# Recognising a glycine-rich loop in a bacterial B box protein

How does an antibody grip a surface with few side chains? This site on a bacterial B box-type domain-containing protein centres on a glycine-rich loop, which presents polar backbone between strands bearing hydrophobic and charged residues.

Target: MITVTKGRSCEICGKNAAVVICNGCGKALCRECRVFDIWGSGCGHGLPVVFCRKCDADPQINFWKVPE

Starting antibody Fv: VH: QVQLVESGGGVVRPGRSLRLSCAASGFTSSTYWENWVRQAPGKGLEWVAYIRTLRQRNYYRDSVKGRFTISRDDSKNTLYLQMNSLRTEDTAVYYCARPELEEDEDFVEITLRIVWGLGTTVTVSS VL: DIVMTQSPLSLSVTPGEPASISCRSSQSLLFPLGVTYLDWYLQKPGHSPQLLIYLATNRDSGVPDRFSGSGSGTEYTLKISRVEAEDVGVYYCMQGKQIPPTFGQGTKLEIK

Structure prediction before any mutation:
Amino acid sequence: MITVTKGRSCEICGKNAAVVICNGCGKALCRECRVFDIWGSGCGHGLPVVFCRKCDADPQINFWKVPE
Amino acid sequence: QVQLVESGGGVVRPGRSLRLSCAASGFTSSTYWENWVRQAPGKGLEWVAYIRTLRQRNYYRDSVKGRFTISRDDSKNTLYLQMNSLRTEDTAVYYCARPELEEDEDFVEITLRIVWGLGTTVTVSS
Amino acid sequence: DIVMTQSPLSLSVTPGEPASISCRSSQSLLFPLGVTYLDWYLQKPGHSPQLLIYLATNRDSGVPDRFSGSGSGTEYTLKISRVEAEDVGVYYCMQGKQIPPTFGQGTKLEIK
């Protein structure tokens, strides 16, 4: 589930306003530093999630990147 | 506005091959994943195959493993299903489906929609 | 695989009367982040499936409020408070919790 935020600076780049909260590490992310994904089998609606690049790349955190 | 159009269905004898296409238009988000779902005449819905586009991971129902291949051409925004060694039980209408993840840049609202195609008919009979 | 079992498999309903469709899963559909991955679809005659209810209880955009979803764990219900002629078709429940995703057998709704 994606949490939106306002009034914070991006905790990855420090340059831009944050818009969402990383579902992995909890850091505030700007549009340039966020990565979306959709969890679930893909046949139905799914669960949208958002990560920083580090969390997205970690299969322990974005476990649906390689679903079983 | 957003649209998925399947094509490539037809009537073939058992053991032959067909390639289905699913052309996407009007989408603004990344794909994330795509599916093929089929429906035999007078029967219910049955998942066939699923592709995760970021990692090129493909998943298949057991009855089609080794015979069907899901793939995608990103430059054409088109999903494919290569169906080899077709059997009579593969007779069905084949649908593709994918998400559209929309964001309102002004208010950072995130909306998920699932889009289905119109279907293409595959008939396998001798 | 998670087996999805619908009942009834067919309904014949007088316009304006309510309808209720049940779906049972062979295991819990609880999914990460506290959601339940049970969707309801309607397939109108001659059309592709359309989403009605997602994550057990949420109506998709444009779905009339006479449709409602409920349930948790392994038992789920789709209710139509007052059936209209446009509601004719086959209703499917579907789980997306694990691969392979699986559908119920379908419930055909007809007007009496």

All structures and binding outcomes here are predicted rather than measured. Numbering is sequential along each chain; antibody residues are marked VH or VL, and unmarked residues belong to the target. Each candidate is built on the best design so far and compared with it, and its substitutions are kept only if it improves on that design.

## The VH contacts along the strand

The first candidate changes VH tryptophan 33 to tyrosine, VH arginine 52 to asparagine and VH glutamate 103 to aspartate, and is predicted to bind much more weakly. VH Tyr33 adds hydrogen bonds to the backbone of Gly44 and Gly46. However, the salt bridges from VH Arg52 to Asp37 and from VH Glu103 to Arg34 disappear, and neither shorter replacement holds a lasting contact.

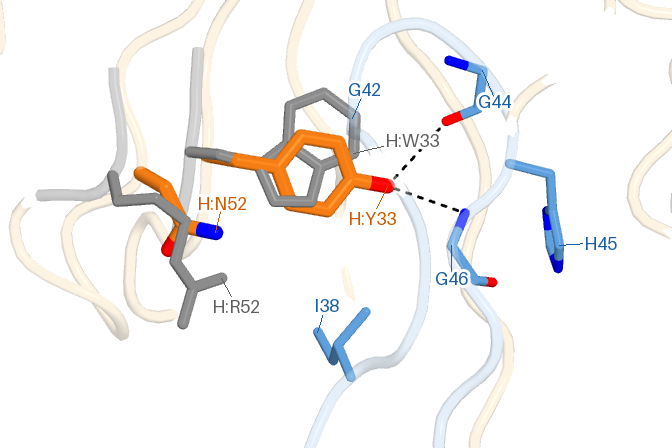
VH tryptophan 33 to tyrosine and arginine 52 to asparagine near Ile38 and Gly44, with the old binder overlaid on the new pose (old side chains gray, new orange, target blue). These views use one predicted model apiece and draw its polar contacts as dashes; some don't hold up in repeat predictions, and the text doesn't count them.

With only VH tryptophan 33 to tyrosine and VH arginine 52 to asparagine, computed binding goes down, though less steeply. VH Asn52 offers Asp37 a hydrogen bond in place of a salt bridge. The previous candidate differs only by VH Asp103, so its extra loss probably arises because aspartate, one methylene shorter than glutamate, reaches Arg34 poorly.

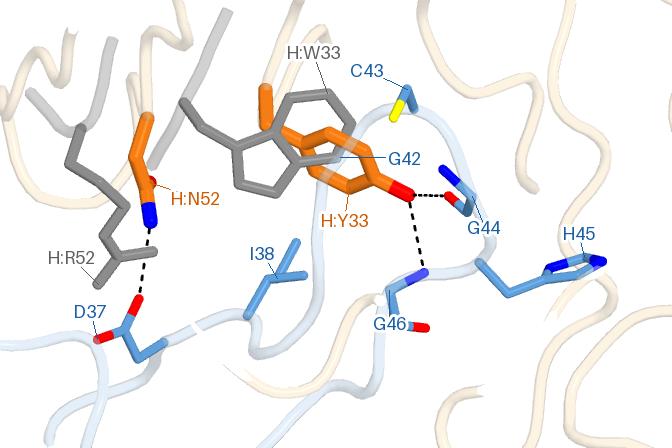
VH tryptophan 33 to tyrosine and arginine 52 to asparagine beside Asp37, Ile38 and Gly44.

## The loop between VH and VL

Changing VH tryptophan 33 to serine and VL phenylalanine 31 to tyrosine weakens the modelled interaction. Serine only grazes Gly42, where the indole rested. VL Tyr31 hydrogen-bonds to Trp64 but leaves Gly40 and Leu47, so both changes may loosen the enclosure of the loop.

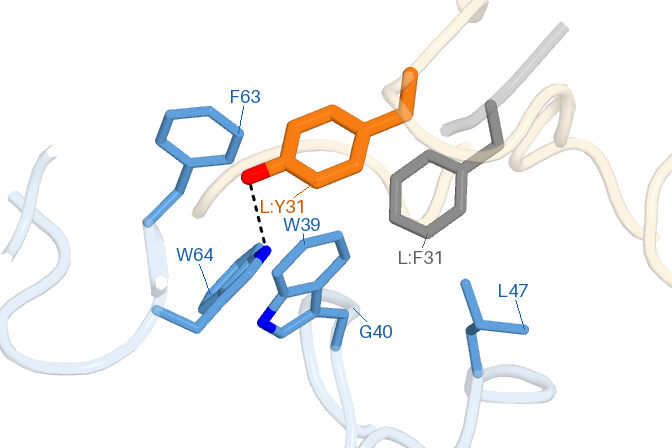
VL phenylalanine 31 to tyrosine among Trp39, Phe63 and Trp64.

The combination of VH glutamate 103 to aspartate, VH isoleucine 114 to arginine and VL tyrosine 37 to threonine is predicted to be strongly deleterious. VH Arg114 finds the backbone of Gly42, Cys43 and Gly44. Against this, the Arg34 salt bridge is lost, along with the hydrogen bonds from VL Tyr37 to the backbone of Gly44, His45 and Gly46.

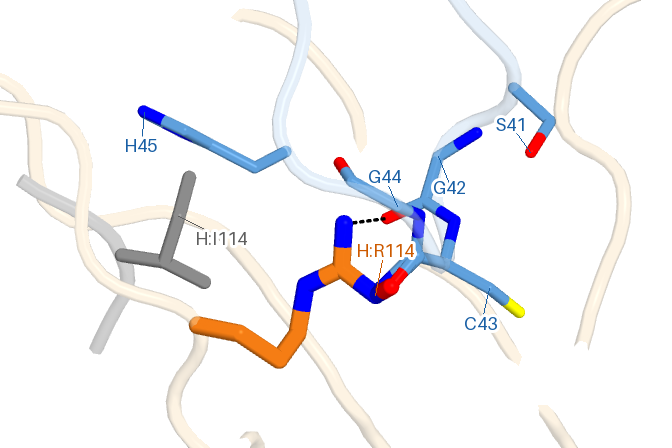
VH isoleucine 114 to arginine beside Gly42, Cys43 and Gly44.

A candidate with VH proline 99 to serine and VH leucine 112 to valine is predicted to bind more tightly, and both substitutions are carried forward. Serine trades proline's contact with Ile38 for a hydrogen bond to the Gly44 backbone, while the smaller valine still meets His45 and Pro48. A compact hydroxyl plausibly suits exposed backbone, although neither change is tested alone.

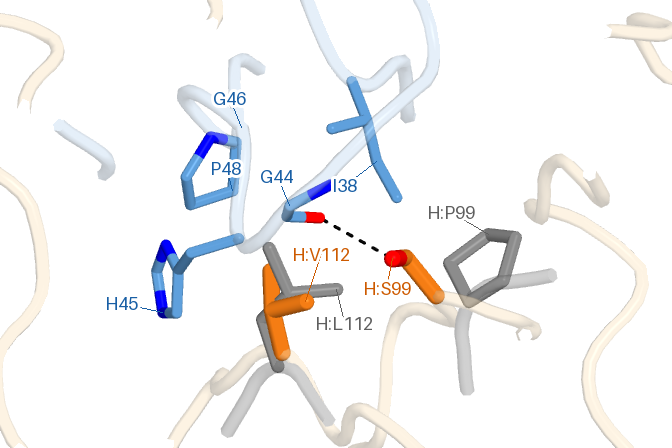
VH proline 99 to serine and leucine 112 to valine near Gly44, His45 and Pro48.

Computed binding falls sharply with VH leucine 101 to serine, VL tyrosine 37 to asparagine and VL isoleucine 99 to tyrosine. VH Ser101 gives up hydrophobic contact with Phe36 and Ile38, VL Asn37 lacks the tyrosine's backbone hydrogen bonds, and VL Tyr99 leaves Ser41. The pose also shifts, obscuring individual effects.

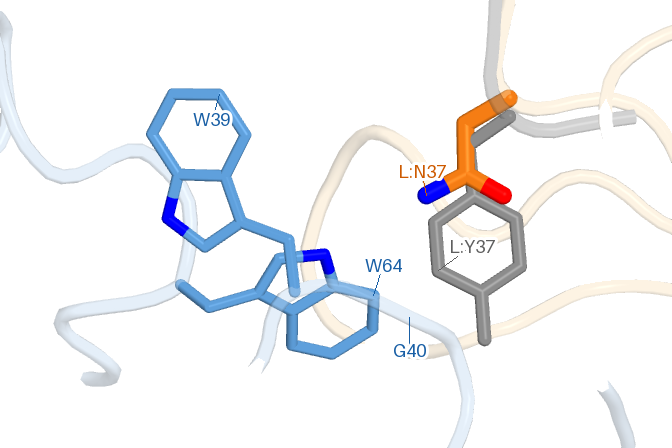
VL tyrosine 37 to asparagine near Trp39 and Gly40, with the old binder overlaid on the new pose.

After VH glutamine 56 to tyrosine, VL proline 32 to tyrosine and VL tyrosine 54 to glutamate, the modelled interaction gets much weaker. VH position 56 stays out of contact, and VL Glu54 gains a hydrogen bond to His45. The cost may lie in CDR-L1, where VL Tyr32 loses Trp39 and neighbouring VL Phe31 releases Trp39, Gly40 and Leu47.

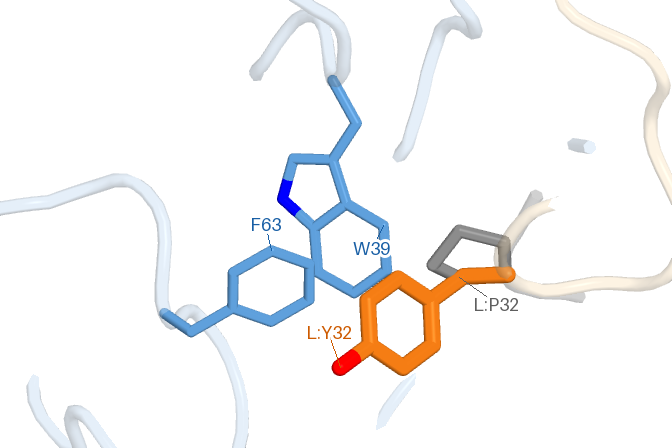
VL proline 32 to tyrosine beside Trp39 and Phe63.

## CDR-H2 and the surface around Asp37

With VH tyrosine 50 to threonine, VH leucine 54 to isoleucine and VH arginine 55 to tyrosine, computed binding goes up, and this becomes the best design so far. VH Thr50 retains Gly42, and VH position 54 remains unengaged. VH Tyr55 lies against Lys65 and Val66, where arginine had no stable contact; a neutral ring may suit a lysine neighbour better than another positive charge.

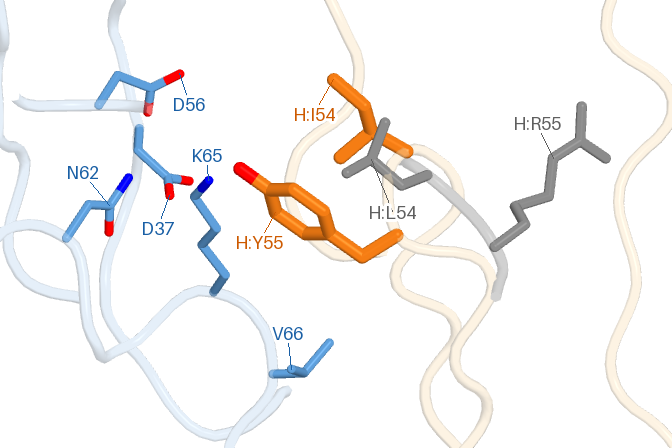
VH arginine 55 to tyrosine and leucine 54 to isoleucine near Lys65 and Val66, with the old binder overlaid on the new pose.

Changing VH tryptophan 33 to tyrosine, VH isoleucine 54 to arginine and VL leucine 33 to aspartate is predicted to be beneficial, and all three are kept. VH Arg54 forms salt bridges with Asp37 and Asp56, despite nearby Lys65. VH Tyr33 hydrogen-bonds to the backbone of Gly44 and His45, while VL Asp33 exchanges Leu47 for contact with Trp39 and a hydrogen bond to Trp64. Since VH Tyr33 also appears in earlier rejected candidates, the gain may depend on its companions.

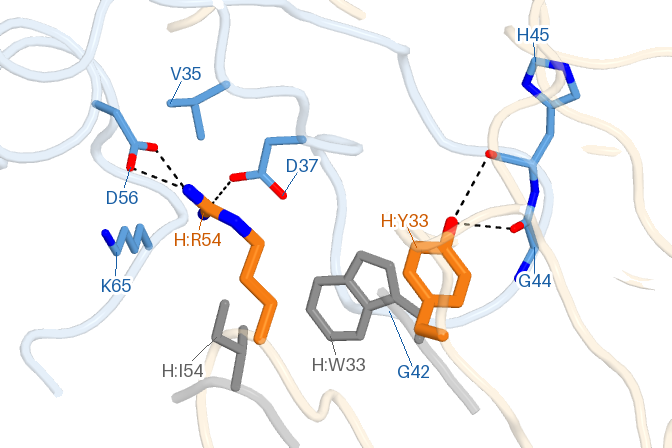
VH tryptophan 33 to tyrosine and isoleucine 54 to arginine with Asp37, Gly44, His45 and Asp56.

The candidate bearing VH arginine 52 to serine, VH phenylalanine 107 to valine and VL tyrosine 37 to lysine is predicted to bind more weakly. Serine loses arginine's hydrogen bonds to the backbone of Ile38 and Gly40, whereas valine preserves contact with Val19. Lysine reaches the Trp39 backbone but lacks the ring's broad contact with Trp39, Gly40, Gly46 and Trp64.

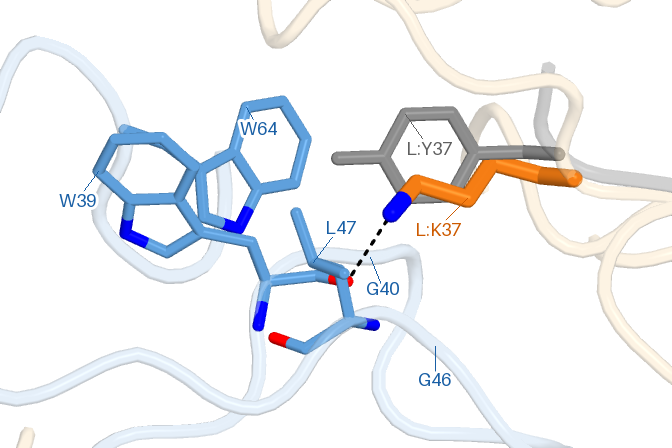
VL tyrosine 37 to lysine among Trp39, Gly40, Gly46 and Trp64.

## The loop and its aromatic flanks

With VH threonine 31 to valine, VL aspartate 33 to asparagine and VL glycine 96 to asparagine, the modelled interaction becomes far weaker. Valine keeps threonine's contacts, and VL Asn96 adds a hydrogen bond to the Cys43 backbone. VL Asn33 loses the bond to Trp64 and contact with Trp39 thins, but these changes hardly explain so large a drop.

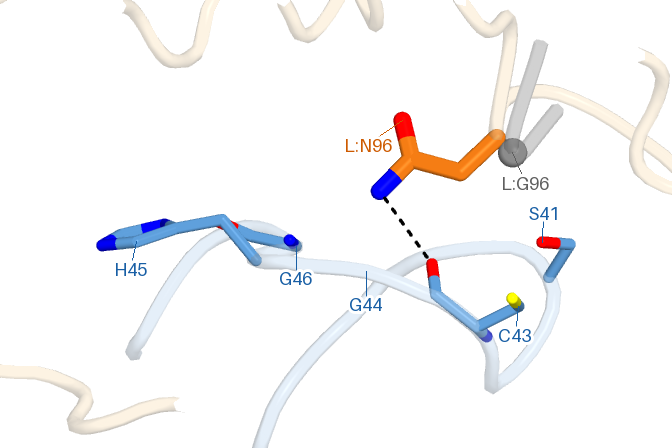
VL glycine 96 to asparagine beside Ser41 and Cys43.

Pairing VH isoleucine 110 to leucine with VL tyrosine 37 to glycine lowers computed binding. Leucine still meets Ile2 and Phe36, whereas glycine keeps none of the tyrosine's contacts, making the missing ring the likelier cause.

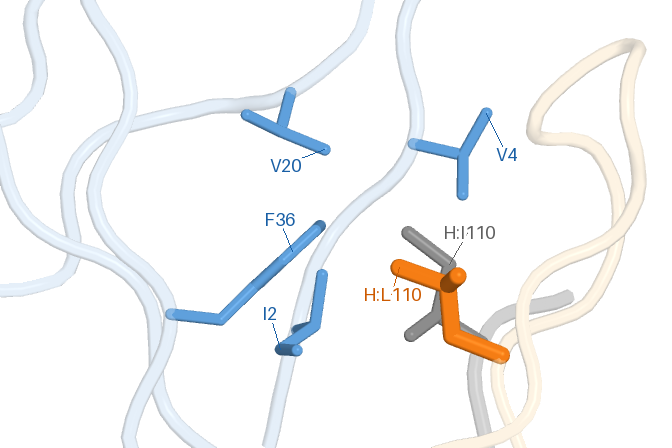
VH isoleucine 110 to leucine near Ile2 and Phe36.

Together, VH asparagine 35 to tyrosine, VL phenylalanine 31 to methionine and VL valine 35 to arginine are predicted to be neutral, and are not kept. The hydrogen bond from VH position 35 moves from the backbone of Gly42 to that of Gly44. Methionine loses Phe63 while arginine settles against Leu47, so gains and losses may cancel.

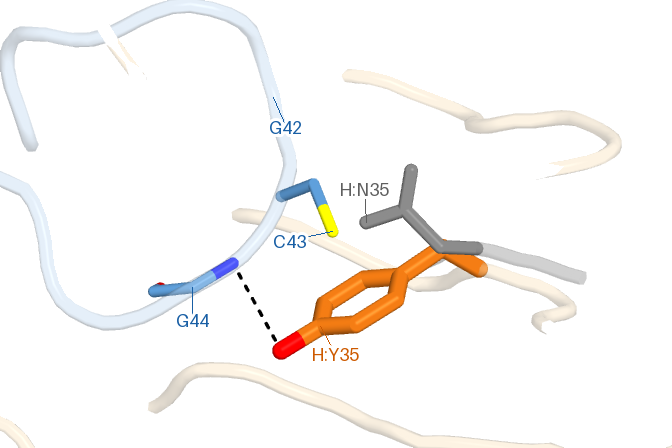
VH asparagine 35 to tyrosine beside Gly42, Cys43 and Gly44.

Changing VH glutamate 103 to aspartate, VH isoleucine 110 to leucine and VL leucine 55 to arginine is predicted to be deleterious. VH Leu110 preserves its contacts, and VL Arg55 adds hydrogen bonds to His45 and the Gly46 backbone. These apparently cannot offset losing the Arg34 salt bridge and the bond from VH Tyr33 to His45.

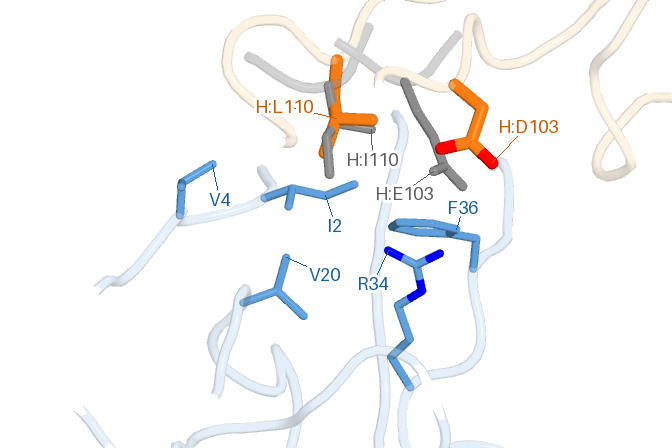
VH isoleucine 110 to leucine and glutamate 103 to aspartate near Ile2, Arg34 and Phe36.

A candidate with VH threonine 31 to arginine, VL phenylalanine 31 to aspartate and VL tyrosine 37 to arginine is predicted to bind far more weakly. The arginines reach the backbone of Phe36 and Trp39, respectively, but touch less of the target, and aspartate largely abandons Phe63 and Trp64. Charged groups seem poor substitutes for rings on this aromatic flank.

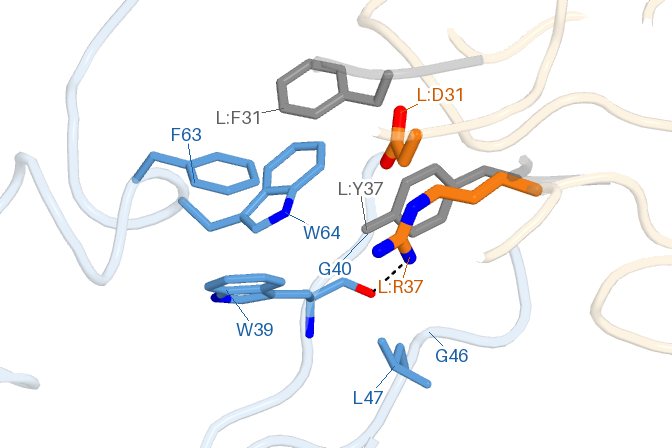
VL tyrosine 37 to arginine and phenylalanine 31 to aspartate near Trp39, Phe63 and Trp64.

With VH tyrosine 33 to arginine, VH serine 99 to alanine and VL tyrosine 37 to arginine, computed binding goes down steeply. VH Arg33 bonds to the backbone of Ile38 and Gly40 instead of Gly44 and His45, and alanine has no hydroxyl to offer Gly44. VL Arg37 also lets go of Gly46 and Trp64.

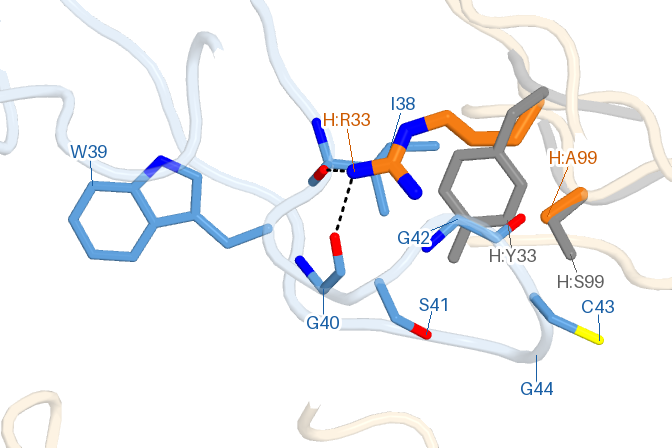
VH tyrosine 33 to arginine and serine 99 to alanine near Ile38, Gly40 and Gly44.

Combining VH tyrosine 33 to arginine with VH phenylalanine 107 to tyrosine leaves the modelled interaction about unchanged, and neither is kept. Here arginine retains a bond to the Gly44 backbone, while VH Tyr107 adds contacts with Val20, Arg31 and Phe36 and a hydrogen bond to Arg34. Either arginine is tolerated in this setting or the new tyrosine compensates for it.

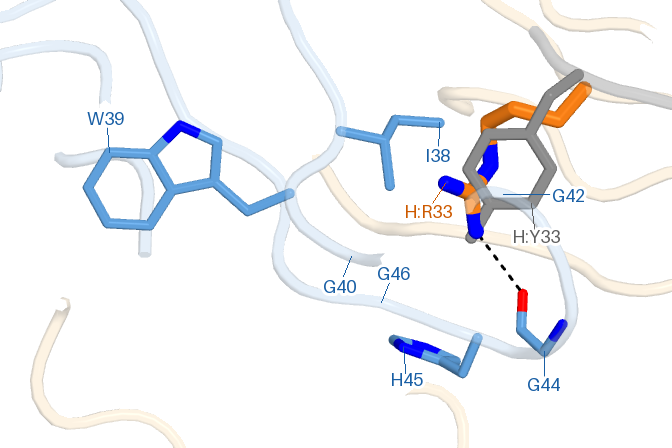
VH tyrosine 33 to arginine beside Ile38, Gly42 and Gly44.

## The assembled interface

The best design overall carries VH Tyr33, VH Thr50, VH Arg54, VH Tyr55, VH Ser99, VH Val112 and VL Asp33. It is predicted to bind much more tightly than the start, with a confidently modelled interface.

Final design: VH: QVQLVESGGGVVRPGRSLRLSCAASGFTSSTYYENWVRQAPGKGLEWVATIRTRYQRNYYRDSVKGRFTISRDDSKNTLYLQMNSLRTEDTAVYYCARSELEEDEDFVEITVRIVWGLGTTVTVSS VL: DIVMTQSPLSLSVTPGEPASISCRSSQSLLFPDGVTYLDWYLQKPGHSPQLLIYLATNRDSGVPDRFSGSGSGTEYTLKISRVEAEDVGVYYCMQGKQIPPTFGQGTKLEIK

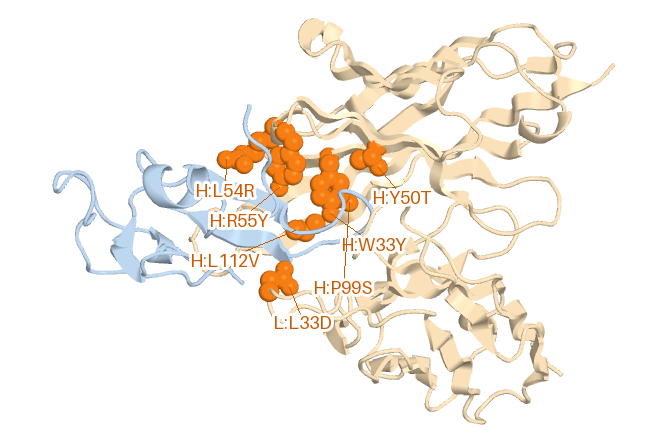
The final complex, with the target pale blue, the binder pale orange and side chains that differ from the start as orange spheres.

The predictions favor a binder that hydrogen-bonds to the loop's backbone, using hydroxyls at VH positions 33 and 99 and a long arginine at VH position 52. Around the loop they favor rings and hydrophobic surface: VL Tyr37 across Trp39 and the glycines, and VH Leu101 and VH Ile110 against Phe36. At the edges they favor VH Glu103 for Arg34, VH Arg54 for Asp37 and Asp56, VH Tyr55 beside Lys65, and VL Asp33 as an acceptor for Trp64.

Because the substitutions come in groups, most of these preferences are inferences. The clearest changes to avoid are shortening VH Glu103 or VH Arg52 and replacing VL Tyr37. Every candidate that does so is predicted to bind more weakly, even when it gains hydrogen bonds elsewhere.